Substitutions in a nanobody designed against ColR

The target is the DNA-binding response regulator ColR from Gammaproteobacteria.

Target sequence: MQVADLVYDLDTLEVTREGRMLKLNPVGLKLLAVLMQKSPHVLRREILEEALWGDDCPDSDSLRSHVHQLRQVIDKPFGKPLLQTVHGVGYRLAEGRDGV

Starting nanobody, numbered sequentially: QVQLVESGGGLVQAGGSLRLSCAASRRVFILSPMAWFRQAPGKEREFVAKISDSGRSTTYGDSVKGRFTISRDNAEYLVYLQMDSLKPEDTAVYYCAAKDILVRGFGASDMSYWGQGTQVTVSS

Predicted complex (target, then binder):
């Protein structure tokens, strides 16, 4: 799978951006896979929570915490963020805002 | 490429116990929700049990509730089915299965990966 310069090889679970290997925990690998499969669509919070944990969702802050951790790995070291919050709705993985 | 491998099937007396194991590839274990199914001769595949990634949420088919326990070992990429108080009616080929994370439901048609199956025979 690929979104912009972010590449995720599902067979090896290797994630790279700008030629750099990124290290993710199992929840991070799963969250990124779901976001990339549906890019550039917004996935509602409830859909992401069900995908990650099913009926076993921890507390209400768990998704937000894992999204923050994912941003630290895939976005913060790079010049162009891909992980977007759509306030009141959910999250998506896409190139910058519309047309850029 | 082989993604799921069941083991632990065999012949057991009624009232006995058996533990099945499913070895999953790292890809399937991490990305795909997993379940057990079974198929008795002349019948359709029947849902047996499913387990959440944390192992804290489990669901069972009505015919096995209270007798079967699903569990997982995340370090070894294994899912287990502990079968206690076995009955002749539990005789079937047991399948490990996994689905795409975004597919809703746990029916046989929702599964994307299947093991080869392991035979369980319960004698009276």

All structures and effects on binding described here are computer predictions, not measurements.

Mutant 1. S57->T + I101->V ranks better than the starting design and becomes the baseline. In CDR2, S57 rests against the target's D56; threonine hydrogen-bonds to that aspartate and lies against D55. In CDR3, the shorter valine keeps target A51 but gives up K30 and V34. Elsewhere, binder R26 gains a hydrogen bond to the target's T12 backbone and binder D100 one to Q37, while binder R56 loses its salt bridge to D56. The new polar contacts may explain the gain, but neither substitution can be credited alone.

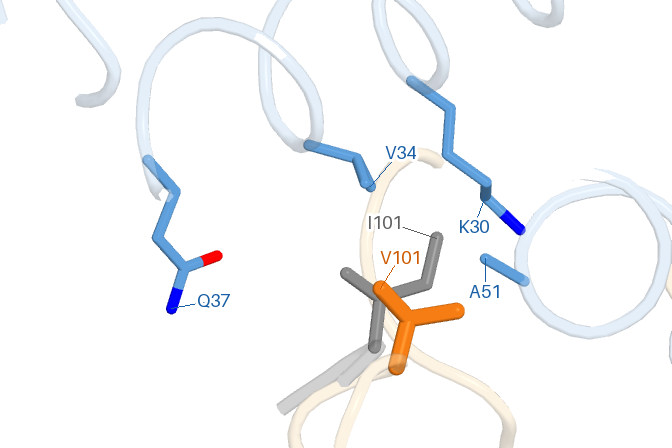
I101->V near target K30, V34, Q37 and A51, with the old side chain gray, the new one orange and target residues blue. Each close-up shows one of several predicted models, with close polar atoms joined by dashes; a bond that most other predictions lack is treated as absent in the text.

Mutant 2. With R26->G + R27->L, the modelled interface deteriorates sharply, and no reliable pose emerges. In the baseline, these CDR1 arginines grip a target loop and the adjoining strand: R26 engages T12 and L13, while R27 covers L10 and pairs with D11. Glycine has no side chain and leucine no charge, so that grip is probably lost.

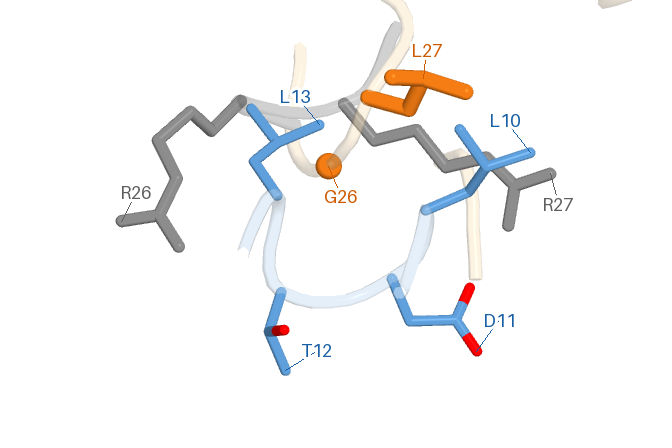
R26->G + R27->L laid onto the baseline pose, beside target L10, D11, T12 and L13.

Mutant 3. I30->V + R104->Y ranks far worse. Valine in CDR1 touches the same nonpolar target residues as isoleucine: L13, P26 and L29. Tyrosine in CDR3 settles against target I47 and E50, which the arginine only grazes. These contacts do not explain the decline.

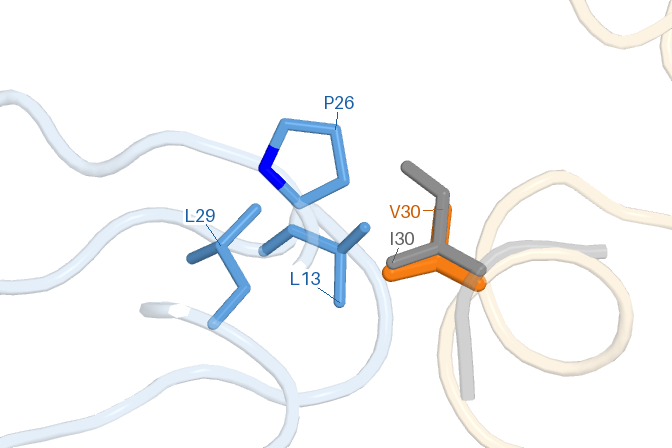
I30->V beside target L13, P26 and L29.

Mutant 4. R26->K + R27->W also falls far below the baseline, leaving the complex without a dependable model. Lysine preserves the charge at 26 but lacks arginine's broad hydrogen-bonding group. Tryptophan could cover target L10, yet cannot replace the salt bridge to D11. Either loss could matter.

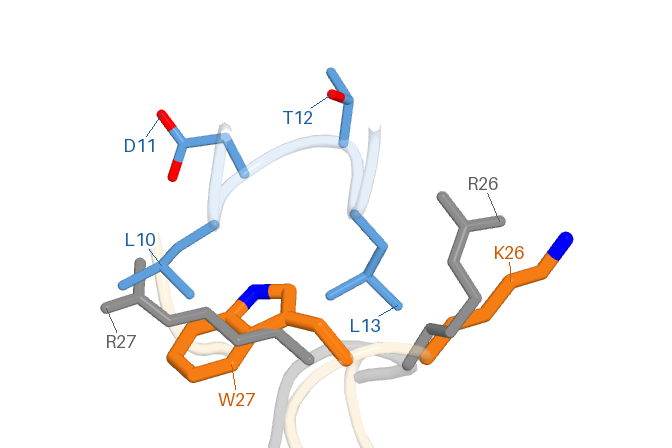
R26->K + R27->W beside target L10, D11, T12 and L13.

Mutant 5. The modelled interface is much poorer with R26->I + S52->W. Isoleucine keeps the contact with target L13 but drops the hydrogen bond to T12. In CDR2, tryptophan trades serine's hydrogen bond to target D56 for packing against W53 and G54. Binder S54 also loses its bond to D56, and binder I30 leaves P26. New contacts, including a backbone hydrogen bond between binder Q1 and target D11, apparently fail to compensate.

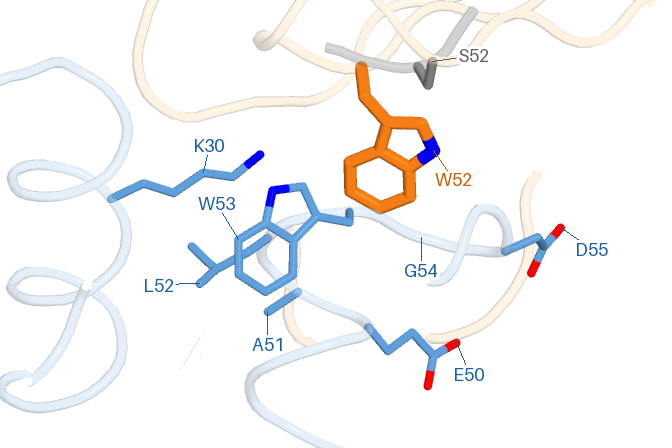
S52->W near target K30, W53, G54 and D55.

Mutant 6. V101->D + R104->L ranks far worse, and the binder's placement becomes uncertain. Aspartate puts a charge where valine meets the methyl group of target A51, which is probably costly. Leucine removes the positive charge near target E50, although the baseline arginine makes little contact there.

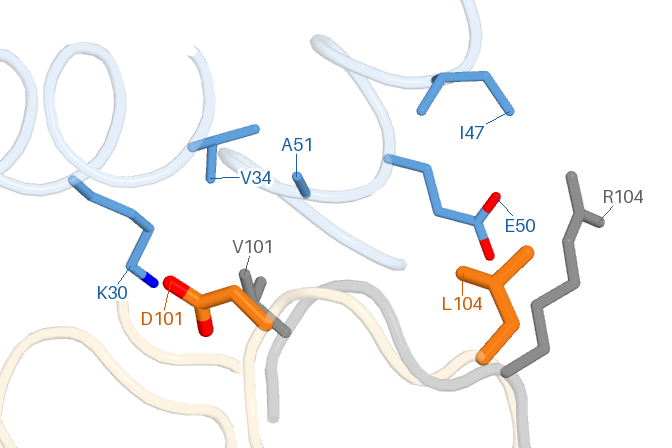
V101->D + R104->L laid onto the baseline pose, near target K30, V34, I47, E50 and A51.

Mutant 7. A steep drop in rank follows K50->N + S54->H, and no credible pose is found. Both positions in CDR2 face the target's acidic loop, where K50 forms a salt bridge with D55 and S54 a hydrogen bond with D56. Asparagine is shorter than lysine and neutral, while histidine may be too bulky to reproduce serine's bond.

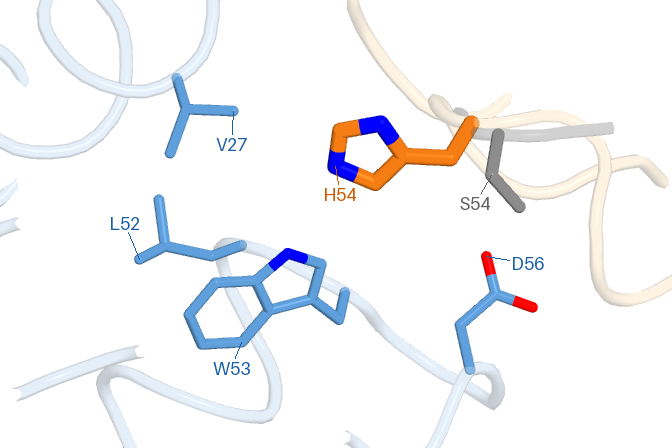
S54->H laid onto the baseline pose, near target V27, L52, W53 and D56.

Mutant 8. R26->N + S54->K makes the modelled interface deteriorate severely, with no trustworthy arrangement of the chains. Asparagine may be too short to reach target T12 and L13 as arginine does. Lysine complements the charge of target D56, but its long chain may overshoot a partner that serine's hydroxyl already reaches.

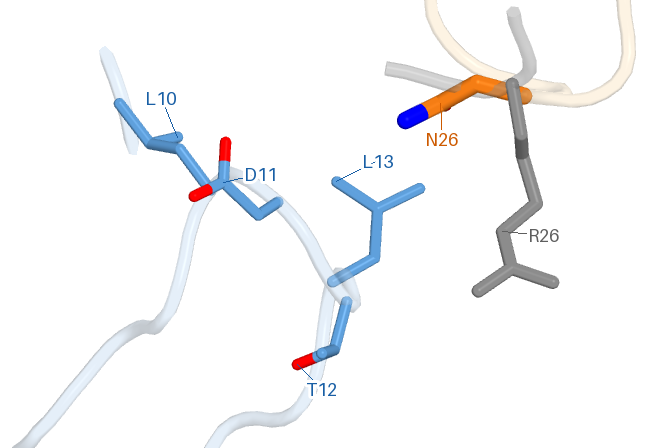
R26->N beside target L10, D11, T12 and L13.

Mutant 9. L31->F + T57->S ranks far worse and yields no well-defined complex. The CDR1 leucine sits against target L13 and K30, where a rigid aromatic ring may fit poorly. Serine lacks threonine's methyl group but retains a hydroxyl for target D56, so crowding at 31 seems the likelier cause.

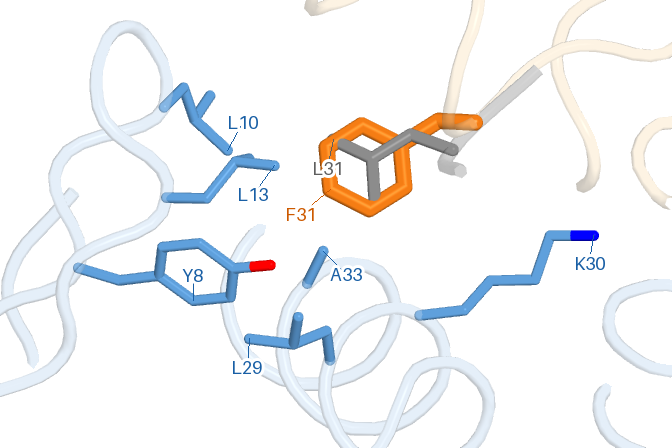
L31->F among target Y8, L10, L13, L29, K30 and A33.

Mutant 10. The modelled interface deteriorates with I30->L + L102->F. Phenylalanine in CDR3 keeps leucine's contacts with target V34 and K38 and extends to L43 and I47. Leucine at 30, however, loses target P26, and binder L31 moves from L13 to L10 and A33. The hydrogen bonds from binder R26 to T12 and from binder D100 to Q37 also disappear. The extra nonpolar contact seems not to repay these shifts.

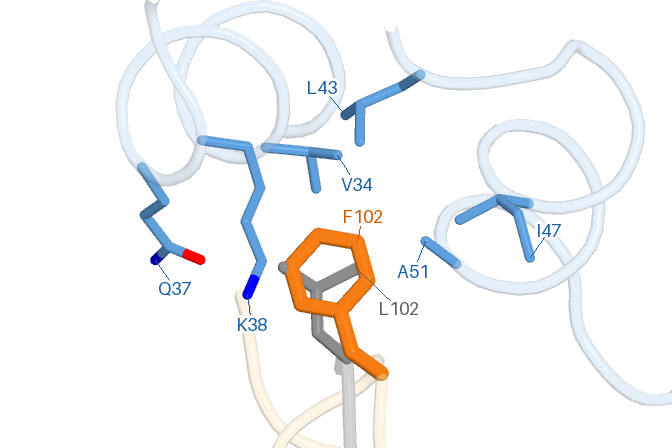
L102->F near target V34, Q37, K38, L43 and I47.

Mutant 11. S54->N + L102->M ranks well below the baseline, a large loss that leaves the pose unresolved. Both substitutions look conservative. Still, asparagine's amide needs different spacing from serine's hydroxyl to bond with target D56, and flexible methionine may sit less snugly than leucine against V34 and K38.

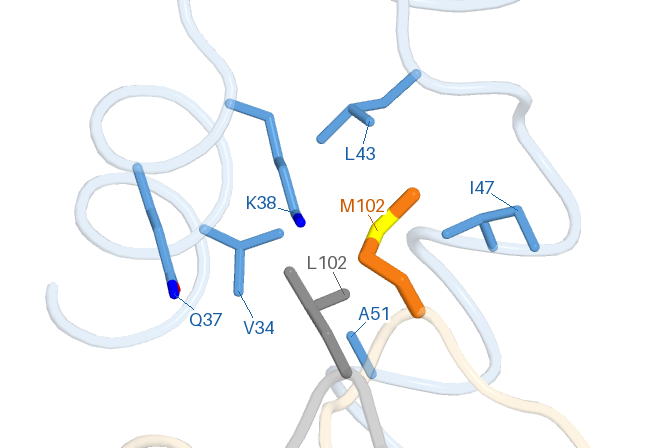
L102->M near target V34, Q37, K38, L43 and I47.

Mutant 12. With T57->S + V101->P, the modelled interface improves, and this mutant becomes the baseline. Serine still lies against target D55 and hydrogen-bonds to D56, though threonine's backbone bond is gone. Proline keeps valine's contact with target A51 and adds K30. Its ring may also stiffen CDR3 in a suitable shape. Since serine at 57 is compatible with a gain, suspicion in mutant 9 falls more firmly on L31->F.

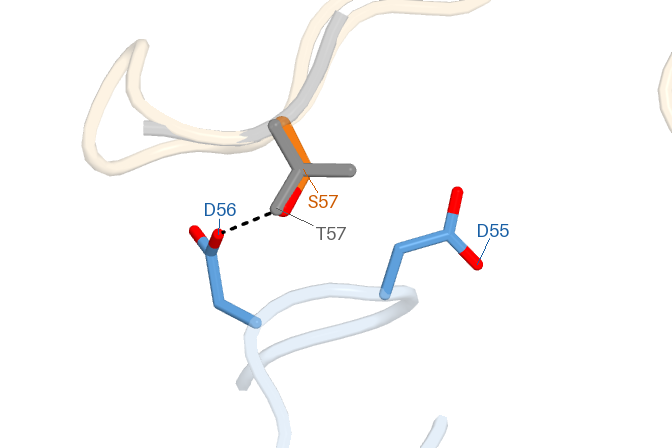
T57->S beside target D55 and D56.

Mutant 13. R27->F + I30->A ranks far worse than the new baseline, without a convincing pose. Phenylalanine cannot pair with target D11 as arginine does, and alanine is probably too small to span L13, P26 and L29. CDR1 thus stands to lose both a charged and a nonpolar anchor.

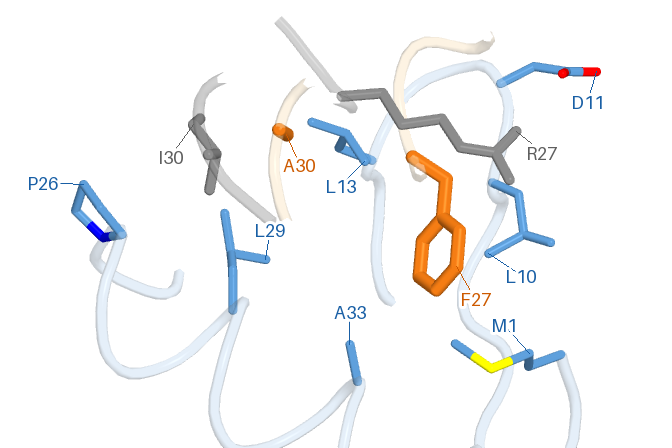
R27->F + I30->A near target L10, D11, L13, P26 and L29.

Mutant 14. S52->A + T59->I lowers the ranking. Alanine stays against target D56 but has no hydroxyl to bond with it. Threonine at 59 only brushes target D55, and isoleucine finds no lasting partner. Binder S57 shifts its packing from D55 to D56, and binder R104 gains contact with E50. The missing hydrogen bond is a plausible cause, though it is not tested alone.

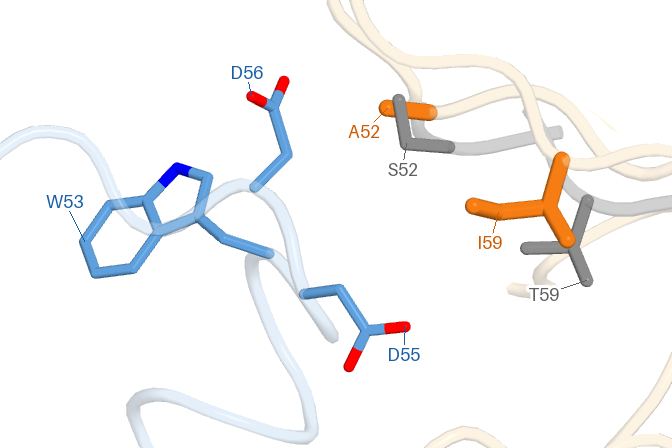
S52->A + T59->I near target W53, D55 and D56.

Mutant 15. Under S52->R + D53->N, the modelled interface deteriorates greatly and the binding geometry is left in doubt. Arginine offers a favorable charge to target D56 but may not fit in serine's place. Asparagine retains the shape of D53 while removing the charge behind its salt bridge to target K30.

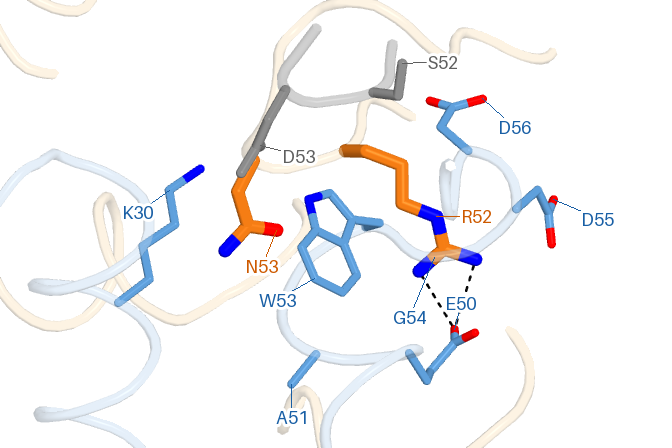
S52->R + D53->N near target K30, W53, D55 and D56.

Mutant 16. L31->R + K50->Y ranks far worse, and the chains cannot be placed reliably. Arginine brings a positive charge to leucine's site beside target L13 and K30, where it may be both crowded and repelled. Tyrosine cannot reproduce lysine's salt bridge to target D55.

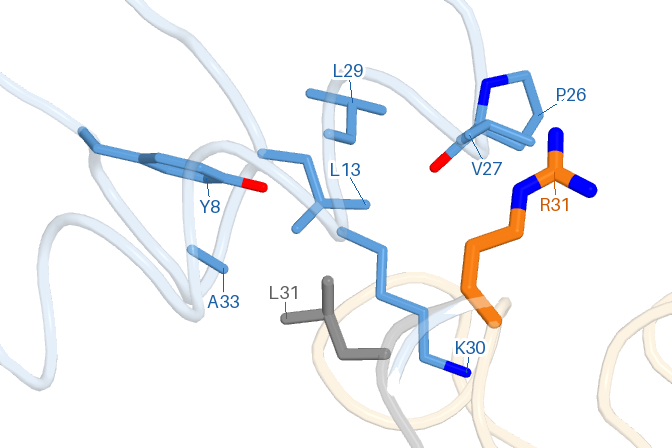
L31->R laid onto the baseline pose, near target Y8, L13, P26, L29 and K30.

Mutant 17. R26->G + P33->F causes a large fall in rank, with no stable pose predicted. Glycine removes the arginine's packing against target L13. Binder P33 has no persistent target contact, so any harm from phenylalanine would presumably come from added bulk or a change in the shape of CDR1.

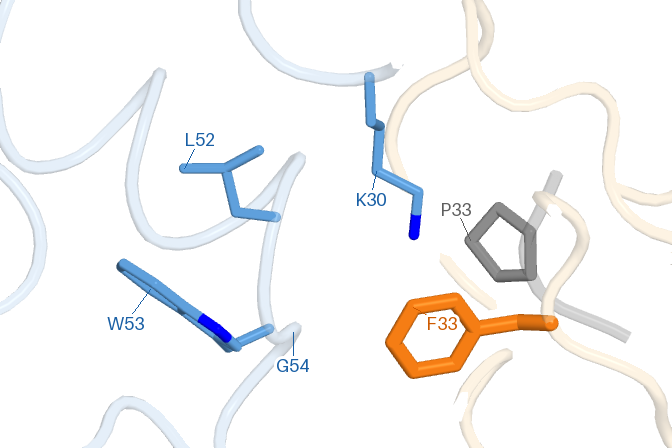
P33->F near target K30, L52, W53 and G54.

The best design is mutant 12, which ranks far better than the start and has a moderately confident predicted interface. Because position 57 has returned to serine, its only net substitution is I101->P, which therefore accounts for the overall computed gain.

Final sequence: QVQLVESGGGLVQAGGSLRLSCAASRRVFILSPMAWFRQAPGKEREFVAKISDSGRSTTYGDSVKGRFTISRDNAEYLVYLQMDSLKPEDTAVYYCAAKDPLVRGFGASDMSYWGQGTQVTVSS

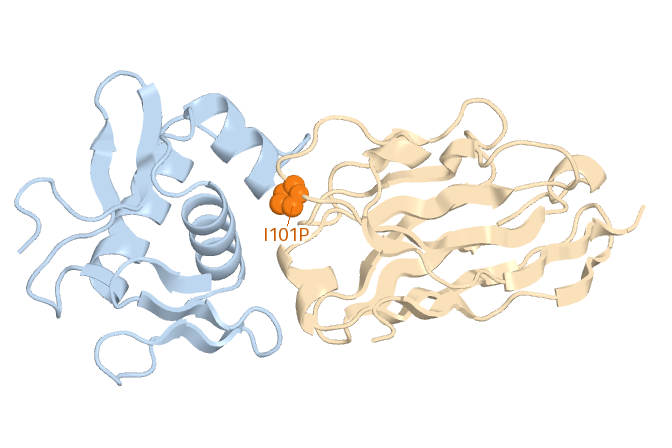
The whole final complex, with the target pale blue, the binder pale orange and the side chain changed by I101->P shown as orange spheres.

The predictions favor a binder that combines snug nonpolar packing with matched polar groups. In CDR1, R26 lies on target L13 and R27 pairs with D11, while the aliphatic I30 and L31 cover L13, P26, L29 and K30. In CDR2, K50 and D53 supply opposite charges to target D55 and K30, and small hydroxyl side chains at 52, 54 and 57 bond with D56. In CDR3, D100 bonds with target Q37, a compact proline at 101 meets K30 and A51, and L102 rests on V34 and K38.

Most substitutions were tested only in pairs, so the cautions for single positions are inferences. The predictions argue against replacing the CDR1 arginines, removing the salt bridges, enlarging serines 52 and 54, reshaping the aliphatic side chains at 30, 31 and 102, or placing a charge at 31 or 101.